# Designing a nanobody against adenine deaminase

How can a small protein grip a surface of short strands and loops, where greasy side chains lie among charges and backbone groups that need hydrogen-bond partners? Here the target is a sequence, possibly a single domain, of adenine deaminase from Gammaproteobacteria. All structures and changes in binding are computed, and none has been measured.

Target: MNNSINHKFHHISRAEYQELLAVSRGDAVADYIIDNVSILDLINGGEISGPIVIKGRYIAGVGAEYADAPALQRIDARGATAVPGVY

Starting nanobody: QVQLAESGGGLVQPGGSLRLSCSASGGISEILLMGWYRQAPGKQRELVASIFEGVLIITNYADSVKGRFTISRDNVEKRVYLEMNNLKPEDTAVYYCNAKVRGRDYWGQGTQVTVSS

The two are predicted to dock like this:
Amino acid sequence: MNNSINHKFHHISRAEYQELLAVSRGDAVADYIIDNVSILDLINGGEISGPIVIKGRYIAGVGAEYADAPALQRIDARGATAVPGVY
Amino acid sequence: QVQLAESGGGLVQPGGSLRLSCSASGGISEILLMGWYRQAPGKQRELVASIFEGVLIITNYADSVKGRFTISRDNVEKRVYLEMNNLKPEDTAVYYCNAKVRGRDYWGQGTQVTVSS
């Protein structure tokens, strides 16, 4: 789970956090999983490769362990690099 | 329930440009994944471009349009755009706006783009 410092200005409710953890563990369905994508890691440098698991406004997980995870929608990003939403 | 309406199609000469617009309405405060598809006569509908805009911003393009087409989004006006440059006869098709919300696809009625001399 990557709850980076870049998300600190959006406070998560207890219910949202519990659902995010359930999705991260594979116990609940993600809203989106984005395949064939890399995230530029602005804090540590370099890139982190997907799949990227998204629930609501949050990233629930990143990595190959999510290749078979359930999601309402899977997206093939075809090798794109994702950039963080600033807002 | 999401309703989509396309505009901006028309007849243009090869090498020309068009800008397609799609407006979204109907309880749509959180549409994160929108895109453009096209269907030429006798062919299957194919993805042209998509944009995911939420915690991450990700754009995706069909190989045949990379470098010529640009997808963009105006979240204030709830619109998605397709800027089409250097148009070729093979780009002739009906272009459809798409939104994917909670696993469901929503489609506009389509707008015709014709590239011909």
């Amino acid at each position: 789970m990557n709850n980076s410092i870049n998300h600190k200005f959006h406070h998560i409710s207890r219910a949202e956090y519990q659902e995010l953890l359930a999705v991260s563990r594979g116990d609940a369905v993600a809203d989106y999983i984005i395949d064939n994508v890399s995230i530029l890691d602005l804090i540590n440098g370099g890139e982190i490769s997907g799949p990227i698991v998204i629930k609501g406004r949050y990233i629930a997980g990143v990595g190959a362990e999510y290749a078979d995870a359930p999601a309402l929608q899977r997206i093939d990003a075809r090798g794109a690099t994702a950039v963080p939403g600033v807002y | 329930q999401v309703q989509l309406a396309e505009s901006g199609g028309g007849l243009v000469q090869p090498g020309g440009s068009l800008r397609l617009s799609c407006s979204a309405s109907g309880g749509i405060s959180e549409i994160l994944l929108m895109g453009w598809y096209r269907q030429a006569p006798g062919k299957q509908r194919e993805l042209v471009a998509s944009i995911f805009e939420g915690v991450l911003i990700i754009t995706n393009y069909a190989d045949s349009v990379k470098g010529r087409f640009t997808i963009s989004r105006d979240n204030v006006e709830k619109r998605v755009y397709l800027e089409m440059n250097n148009l070729k006869p093979e780009d002739t098709a009906v272009y459809y706006c798409n939104a994917k919300v909670r696993g469901r696809d929503y489609w506009g009625q389509g707008t015709q783009v014709t590239v011909s001399s």

Residues are numbered sequentially along each chain, not by an antibody convention. Mutations are always in the nanobody, whose binding loops are CDR1, CDR2 and CDR3. Each trial is compared with the parent sequence, the best design so far.

## V55Q

What happens when a CDR2 valine becomes glutamine? Predicted binding is stronger, and V55Q enters the parent sequence.

Val55 lies against target Ile54, Arg57 and Ile59. Gln55 rests on target Tyr58 and Ile59, keeps the backbone bond to Gly85 and adds a hydrogen bond to the Ile59 backbone. Its amide probably satisfies a polar group that valine cannot. Nanobody Leu56, Ile58 and Lys100 also gain contacts, although Asp63 loses its salt bridge to target Arg78.

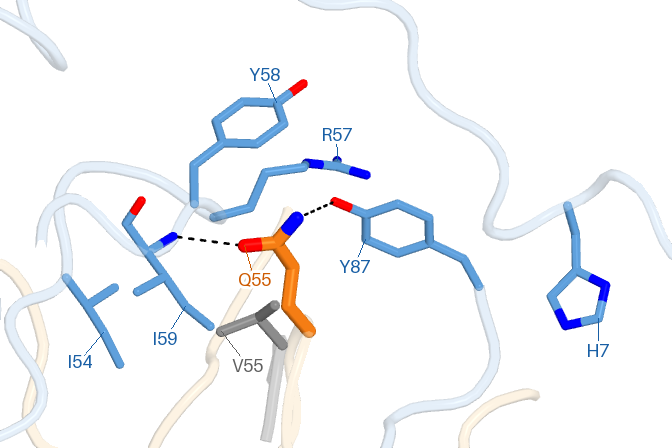
V55Q beside target Arg57, Tyr58 and Ile59, with the old side chain gray, the new one orange and target residues blue. These views use one predicted model apiece and draw its polar contacts as dashes; the text counts only contacts that most of the models share.

## I57T

How does threonine fare in place of CDR2 Ile57? It comes out behind in the prediction.

The backbone bond to target Val83 survives, but side-chain packing against Val83 and Gly85 disappears. The smaller, more polar residue may cover this strand less well.

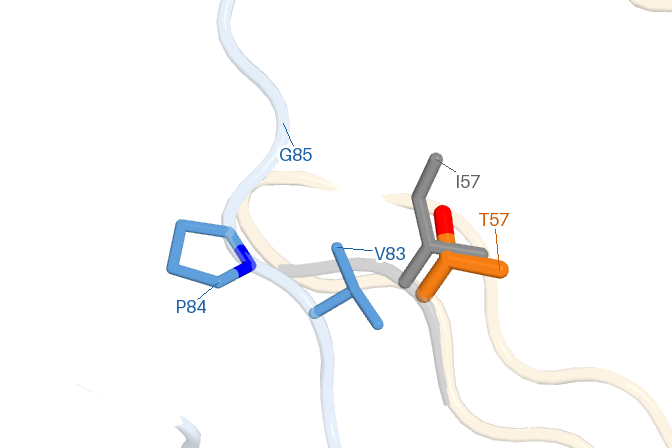
I57T with target Val83, Pro84 and Gly85.

## R102M

Does removing a positive charge from CDR3 matter? Predicted binding is essentially unchanged, so the parent sequence stays.

Arg102 only grazes target Leu72, and methionine merely brushes Leu72 and Asp31. Neither seems to contribute much, and the return of the salt bridge from nanobody Asp63 to target Arg78 brings no evident gain.

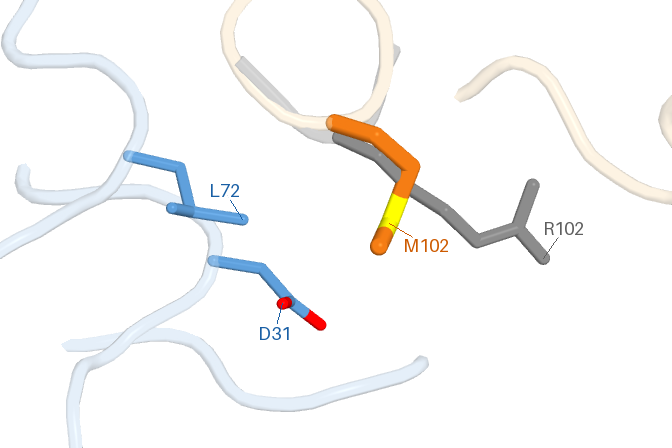
R102M with target Asp31 and Leu72.

## L33K

What does lysine do in place of CDR1 Leu33? Computed binding goes down sharply.

Leucine sits against target Tyr32 and Ile75. The variant cannot be placed reliably, so its contacts are unknown, but burying a charge on this hydrophobic patch is a plausible cost.

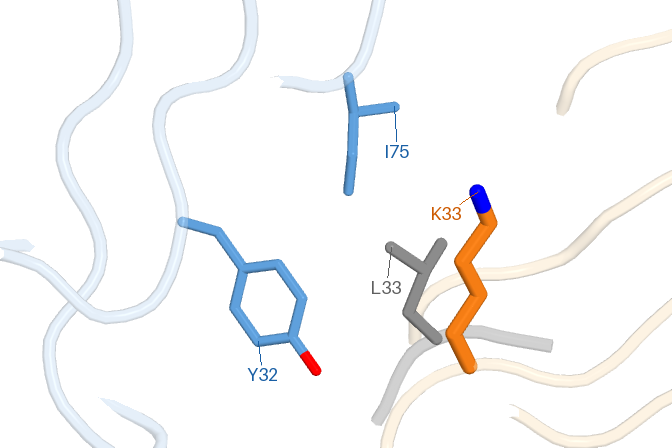
L33K with target Tyr32 and Ile75.

## G54A+R102K+G103N

How does one CDR2 mutation combine with two in CDR3? Predicted affinity is lower.

Ala54, like the glycine, only skims the target around Gly85. Lys102, reaching further onto the target than arginine, forms a salt bridge with Asp31 and a backbone bond to Gln73, but approaches the positive Lys55. Asn103 presses on target Leu72, which glycine only brushed. The added contacts bring no net benefit, and no single mutation can be blamed.

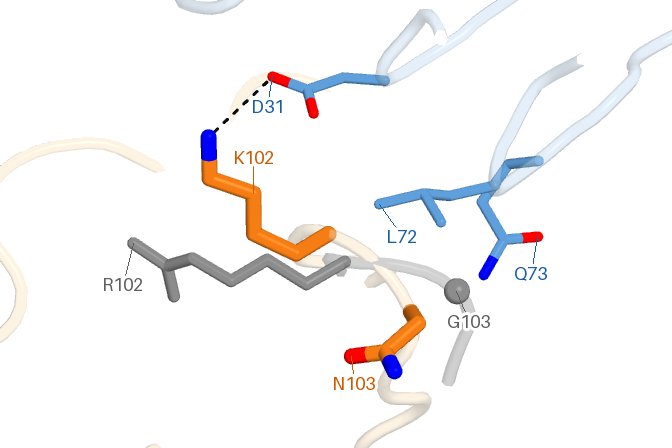
R102K and G103N with target Asp31, Leu72 and Gln73.

## I58V

What follows from shortening CDR2 Ile58 by one carbon? Computed binding stays about level, and isoleucine remains.

Both residues nestle against target Ile34, Val37 and Ala82. This nonpolar patch apparently accepts either branched side chain.

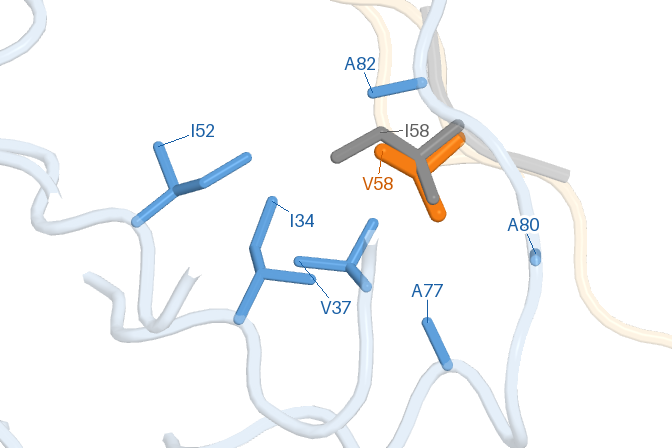
I58V with target residues including Ile34, Val37 and Ala82.

## G103V

How does CDR3 respond to valine in place of Gly103? Predicted binding is much weaker.

Glycine lightly touches target Leu72 and Gln73. Valine leans on Leu72, and nanobody Arg102 gains a backbone bond to Gln73, so the contacts do not explain the loss. Perhaps the loop needs a backbone shape that comes easily only to glycine.

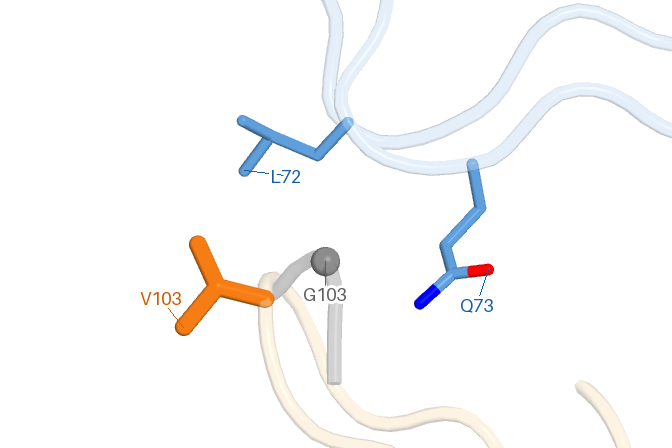
G103V with target Leu72 and Gln73.

## K100R

Can arginine stand in for CDR3 Lys100? The variant comes out far behind in the prediction.

Lys100 lies along target Gln73, and its backbone hydrogen-bonds to target Tyr32. With arginine, no dependable binding arrangement emerges. Since the charge is conserved, the broader tip may be the difficulty.

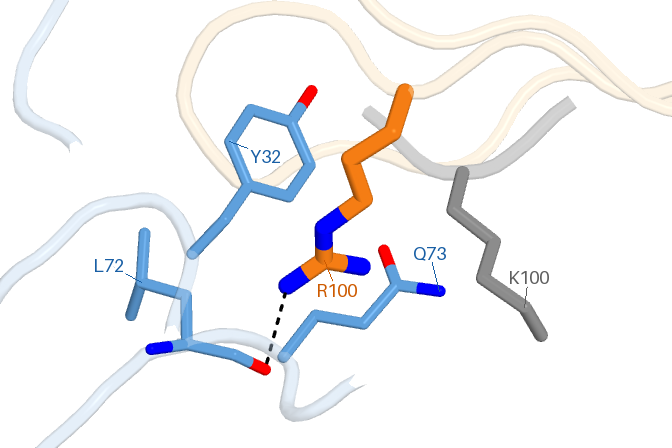
K100R with target Tyr32, Leu72 and Gln73.

## E53R+L56S+D105E

What comes of two CDR2 mutations alongside one in CDR3? Predicted binding is greatly reduced.

In the parent sequence, Glu53 has no lasting target contact and Asp105 just reaches target Gln73, while Leu56 sits among target Ile39, Ile52, Ile59 and Ala82. The variant's position on the target is uncertain. Serine would leave that hydrophobic cluster unfilled, making L56S a likely cause, though it is not tested alone.

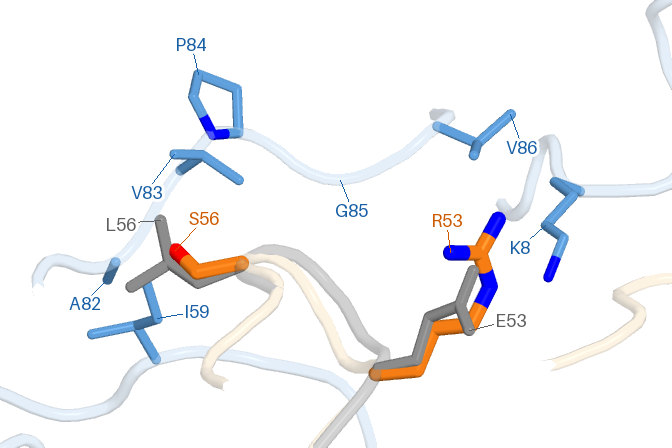
L56S and E53R, with the variant laid onto the earlier design's pose, near target Ile59, Ala82 and Val83.

## L32Y

What is the effect of an aromatic ring at CDR1 position 32? Predicted affinity is higher, and L32Y joins V55Q in the parent sequence.

Leucine contacts target Tyr32, whereas the new tyrosine lies against the target's Gly56–Arg57 loop. A flat ring may suit the exposed glycine backbone and long arginine side chain. Nanobody Phe52 trades target Tyr32 and Ile34 for Arg57, and Gln55 gains a backbone bond to Arg57, so the benefit may be shared.

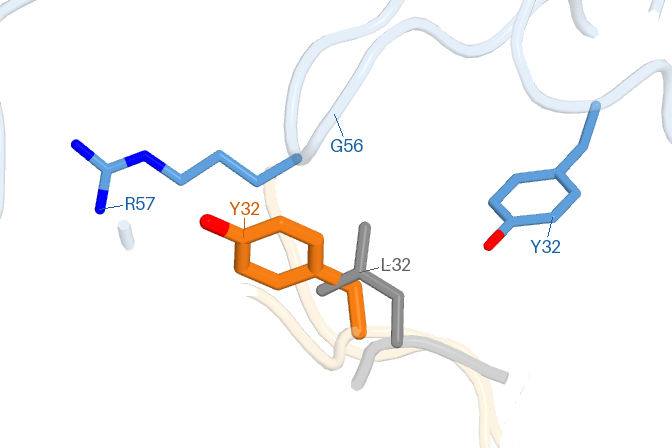
L32Y with target Tyr32, Gly56 and Arg57.

## Q55M

How does methionine compare with CDR2 Gln55? Computed binding goes down.

Methionine keeps the backbone bonds to target Arg57 and Gly85 and the contact with Tyr58. It loses the packing against Ile59 and Tyr87 and the hydrogen bond to the Ile59 backbone. Similar length apparently cannot replace the amide.

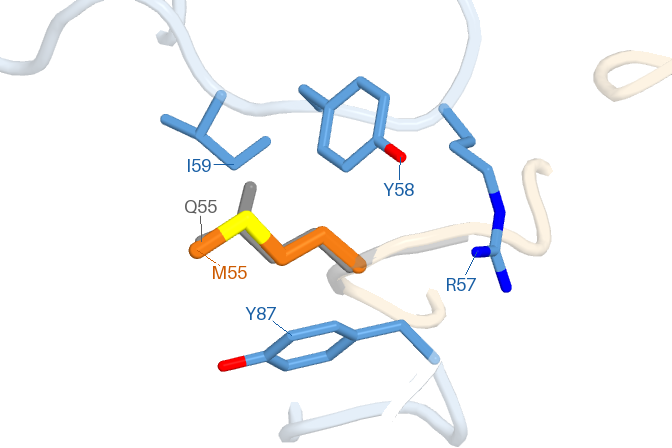
Q55M with target Arg57, Tyr58, Ile59 and Tyr87.

## Y32L+G103S+D105E

What if CDR1 regains its leucine while two CDR3 residues change? Predicted binding is weaker.

Leu32 only brushes the target's Gly56–Arg57 loop. Ser103 settles against target Leu72, and Glu105 loses the hydrogen bond that aspartate now makes to target Gln73. A new salt bridge from nanobody Glu30 to target Arg57 does not compensate. The result agrees with the earlier gain from tyrosine, but all three mutations could contribute.

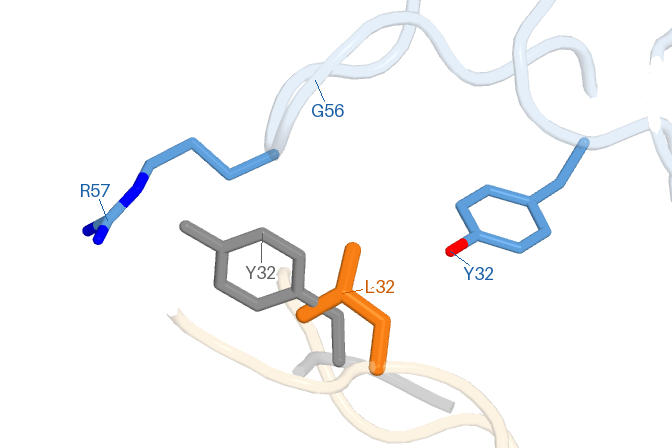
Y32L with target Tyr32, Gly56 and Arg57.

## K100H

How does histidine perform at CDR3 position 100? Predicted affinity is much lower.

It keeps the backbone bond and packing with target Tyr32 and hydrogen-bonds to Gln73, but gives up Ile75. Nanobody Asp105 also loses its bond to Gln73. As arginine fares badly too, lysine's slender, flexible chain may be what fits here.

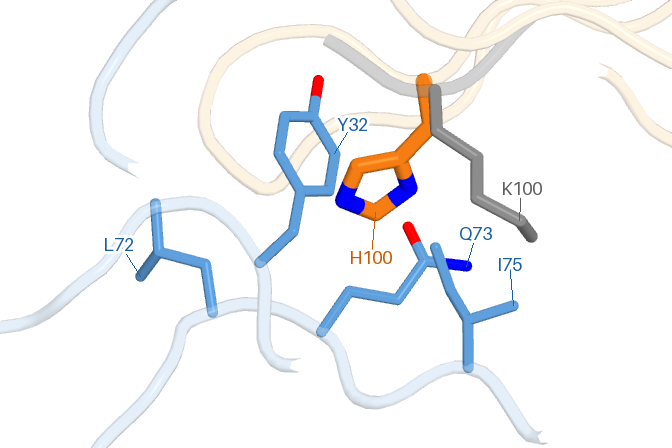
K100H with target Tyr32, Leu72, Gln73 and Ile75.

## Y32Q+L33M+Q55L

What results from changing two CDR1 residues and CDR2 position 55? Computed binding falls steeply.

Gln32 hydrogen-bonds to target Asp31, Tyr32 and Gly56 but leaves Arg57. Met33 contacts target Ile75 instead of Tyr32. Leu55 touches target Phe9 and loses glutamine's bonds to Arg57 and Ile59. That loss is a plausible contributor, although the effects cannot be separated.

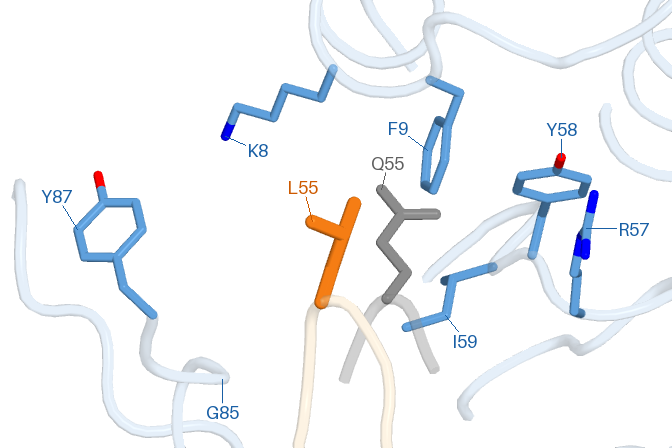
Q55L with target residues including Phe9, Arg57, Tyr58 and Ile59.

## Q55V

With tyrosine now in CDR1, what does restoring CDR2 Val55 do? Predicted binding is far weaker.

Valine retains target Ile59 packing and the Gly85 backbone bond, but loses the hydrogen bonds to Arg57 and Ile59 and the contacts with Tyr58 and Tyr87. Nanobody Tyr32 and Phe52 also leave target Arg57, suggesting that glutamine helps position its neighbors.

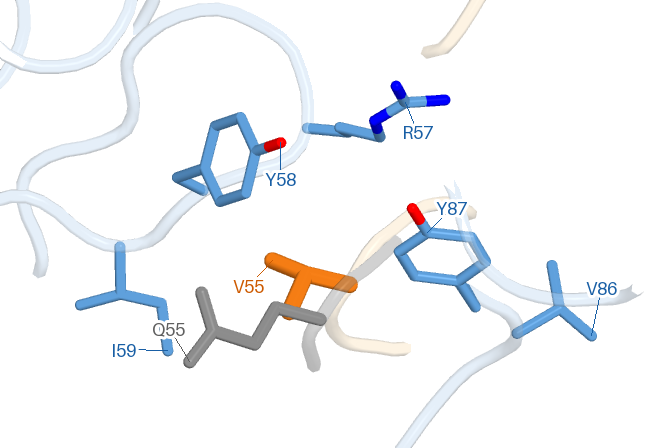
Q55V with target Arg57, Tyr58, Ile59 and Tyr87.

## L33H+V101L+R102K

How does a CDR1 histidine combine with two conservative CDR3 mutations? The variant comes out ahead in the prediction, and all three enter the parent sequence.

His33 contacts target Tyr32 and Ile75, where leucine now reaches only Tyr32. Unlike lysine, histidine offers a flat, usually neutral ring. Leu101 remains peripheral, as valine was, and Lys102 exchanges arginine's faint contacts for a position near the like-charged target Lys55. Nanobody Phe52 and Ile58 regain target Tyr32 and Val37, respectively. Better hydrophobic packing may explain the gain, but no mutation earns individual credit.

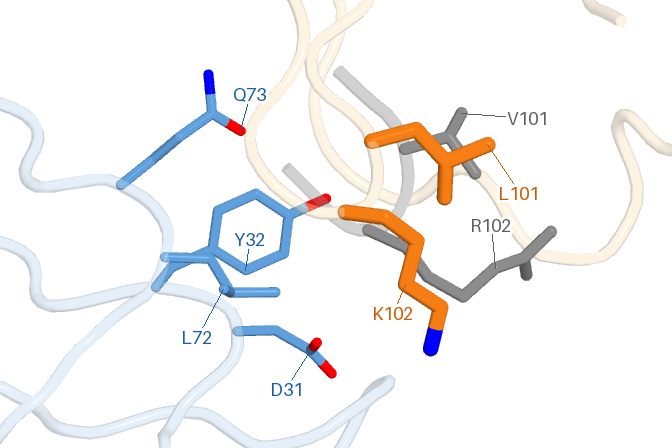
R102K and V101L with target Asp31, Tyr32, Leu72 and Gln73.

## I57V

What does valine do in place of CDR2 Ile57? Predicted affinity is about the same, and the parent sequence is retained.

The backbone bond to target Val83 persists while the Gly85 contact lapses. Threonine also loses that contact and fares worse, so its polarity may matter more than its size.

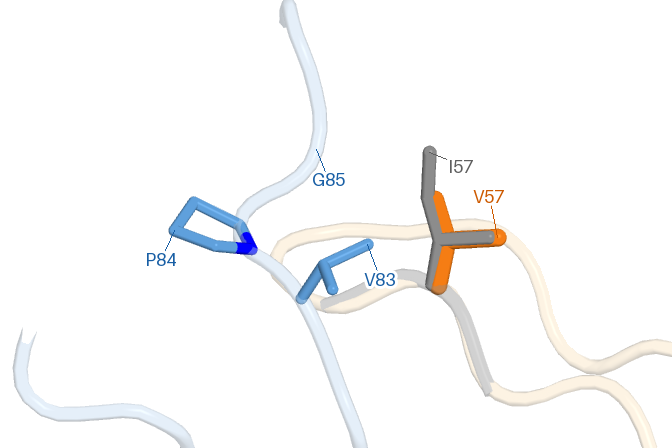
I57V with target Val83, Pro84 and Gly85.

## H33L+Q55V+K100R

What happens with one mutation in each binding loop? Predicted binding is sharply reduced.

Leu33 keeps target Ile75 but loses target Tyr32. Val55 gives up the hydrogen bonds to target Arg57 and Ile59, and Arg100 retains only target Gln73. Nanobody Tyr32 also leaves the target's Gly56–Arg57 loop. Q55V and K100R each fare badly alone, so this trial says little about H33L.

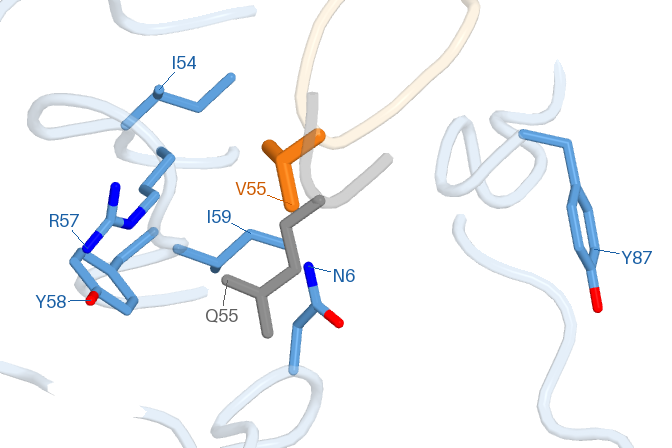
Q55V with target residues including Ile54, Arg57, Tyr58 and Ile59.

## The resulting design

The best design carries L32Y+L33H+V55Q+V101L+R102K. Its predicted binding is far stronger than the starting nanobody's, and its interface is modelled with confidence.

Final nanobody: QVQLAESGGGLVQPGGSLRLSCSASGGISEIYHMGWYRQAPGKQRELVASIFEGQLIITNYADSVKGRFTISRDNVEKRVYLEMNNLKPEDTAVYYCNAKLKGRDYWGQGTQVTVSS

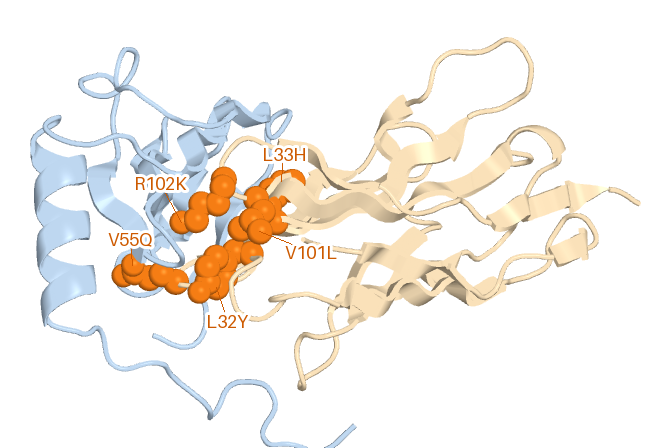
The whole final complex, with the target pale blue, the nanobody pale orange and side chains that differ from the start as orange spheres.

## What this target wants from a binder

The predictions favor a CDR2 that combines backbone pairing with hydrophobic packing. Glutamine at 55 reaches the target's Ile59 backbone, where valine and methionine do less well. Leu56 fills the cluster around target Ile52 and Ile59, and isoleucine or valine serves at 57 and 58. Nanobody Phe52 and framework Asn60 also hold contacts, though neither is varied.

In CDR1, they favor tyrosine at 32 against the target's Gly56–Arg57 loop, and histidine or leucine at 33 over target Tyr32 and Ile75. In CDR3, they favor lysine at 100 and glycine at 103, while 102 is more tolerant.

They argue against lysine at 33, threonine at 57, arginine or histidine at 100, valine at 103 and, less certainly, serine at 56. Extra salt bridges or hydrogen bonds do not by themselves ensure stronger predicted binding.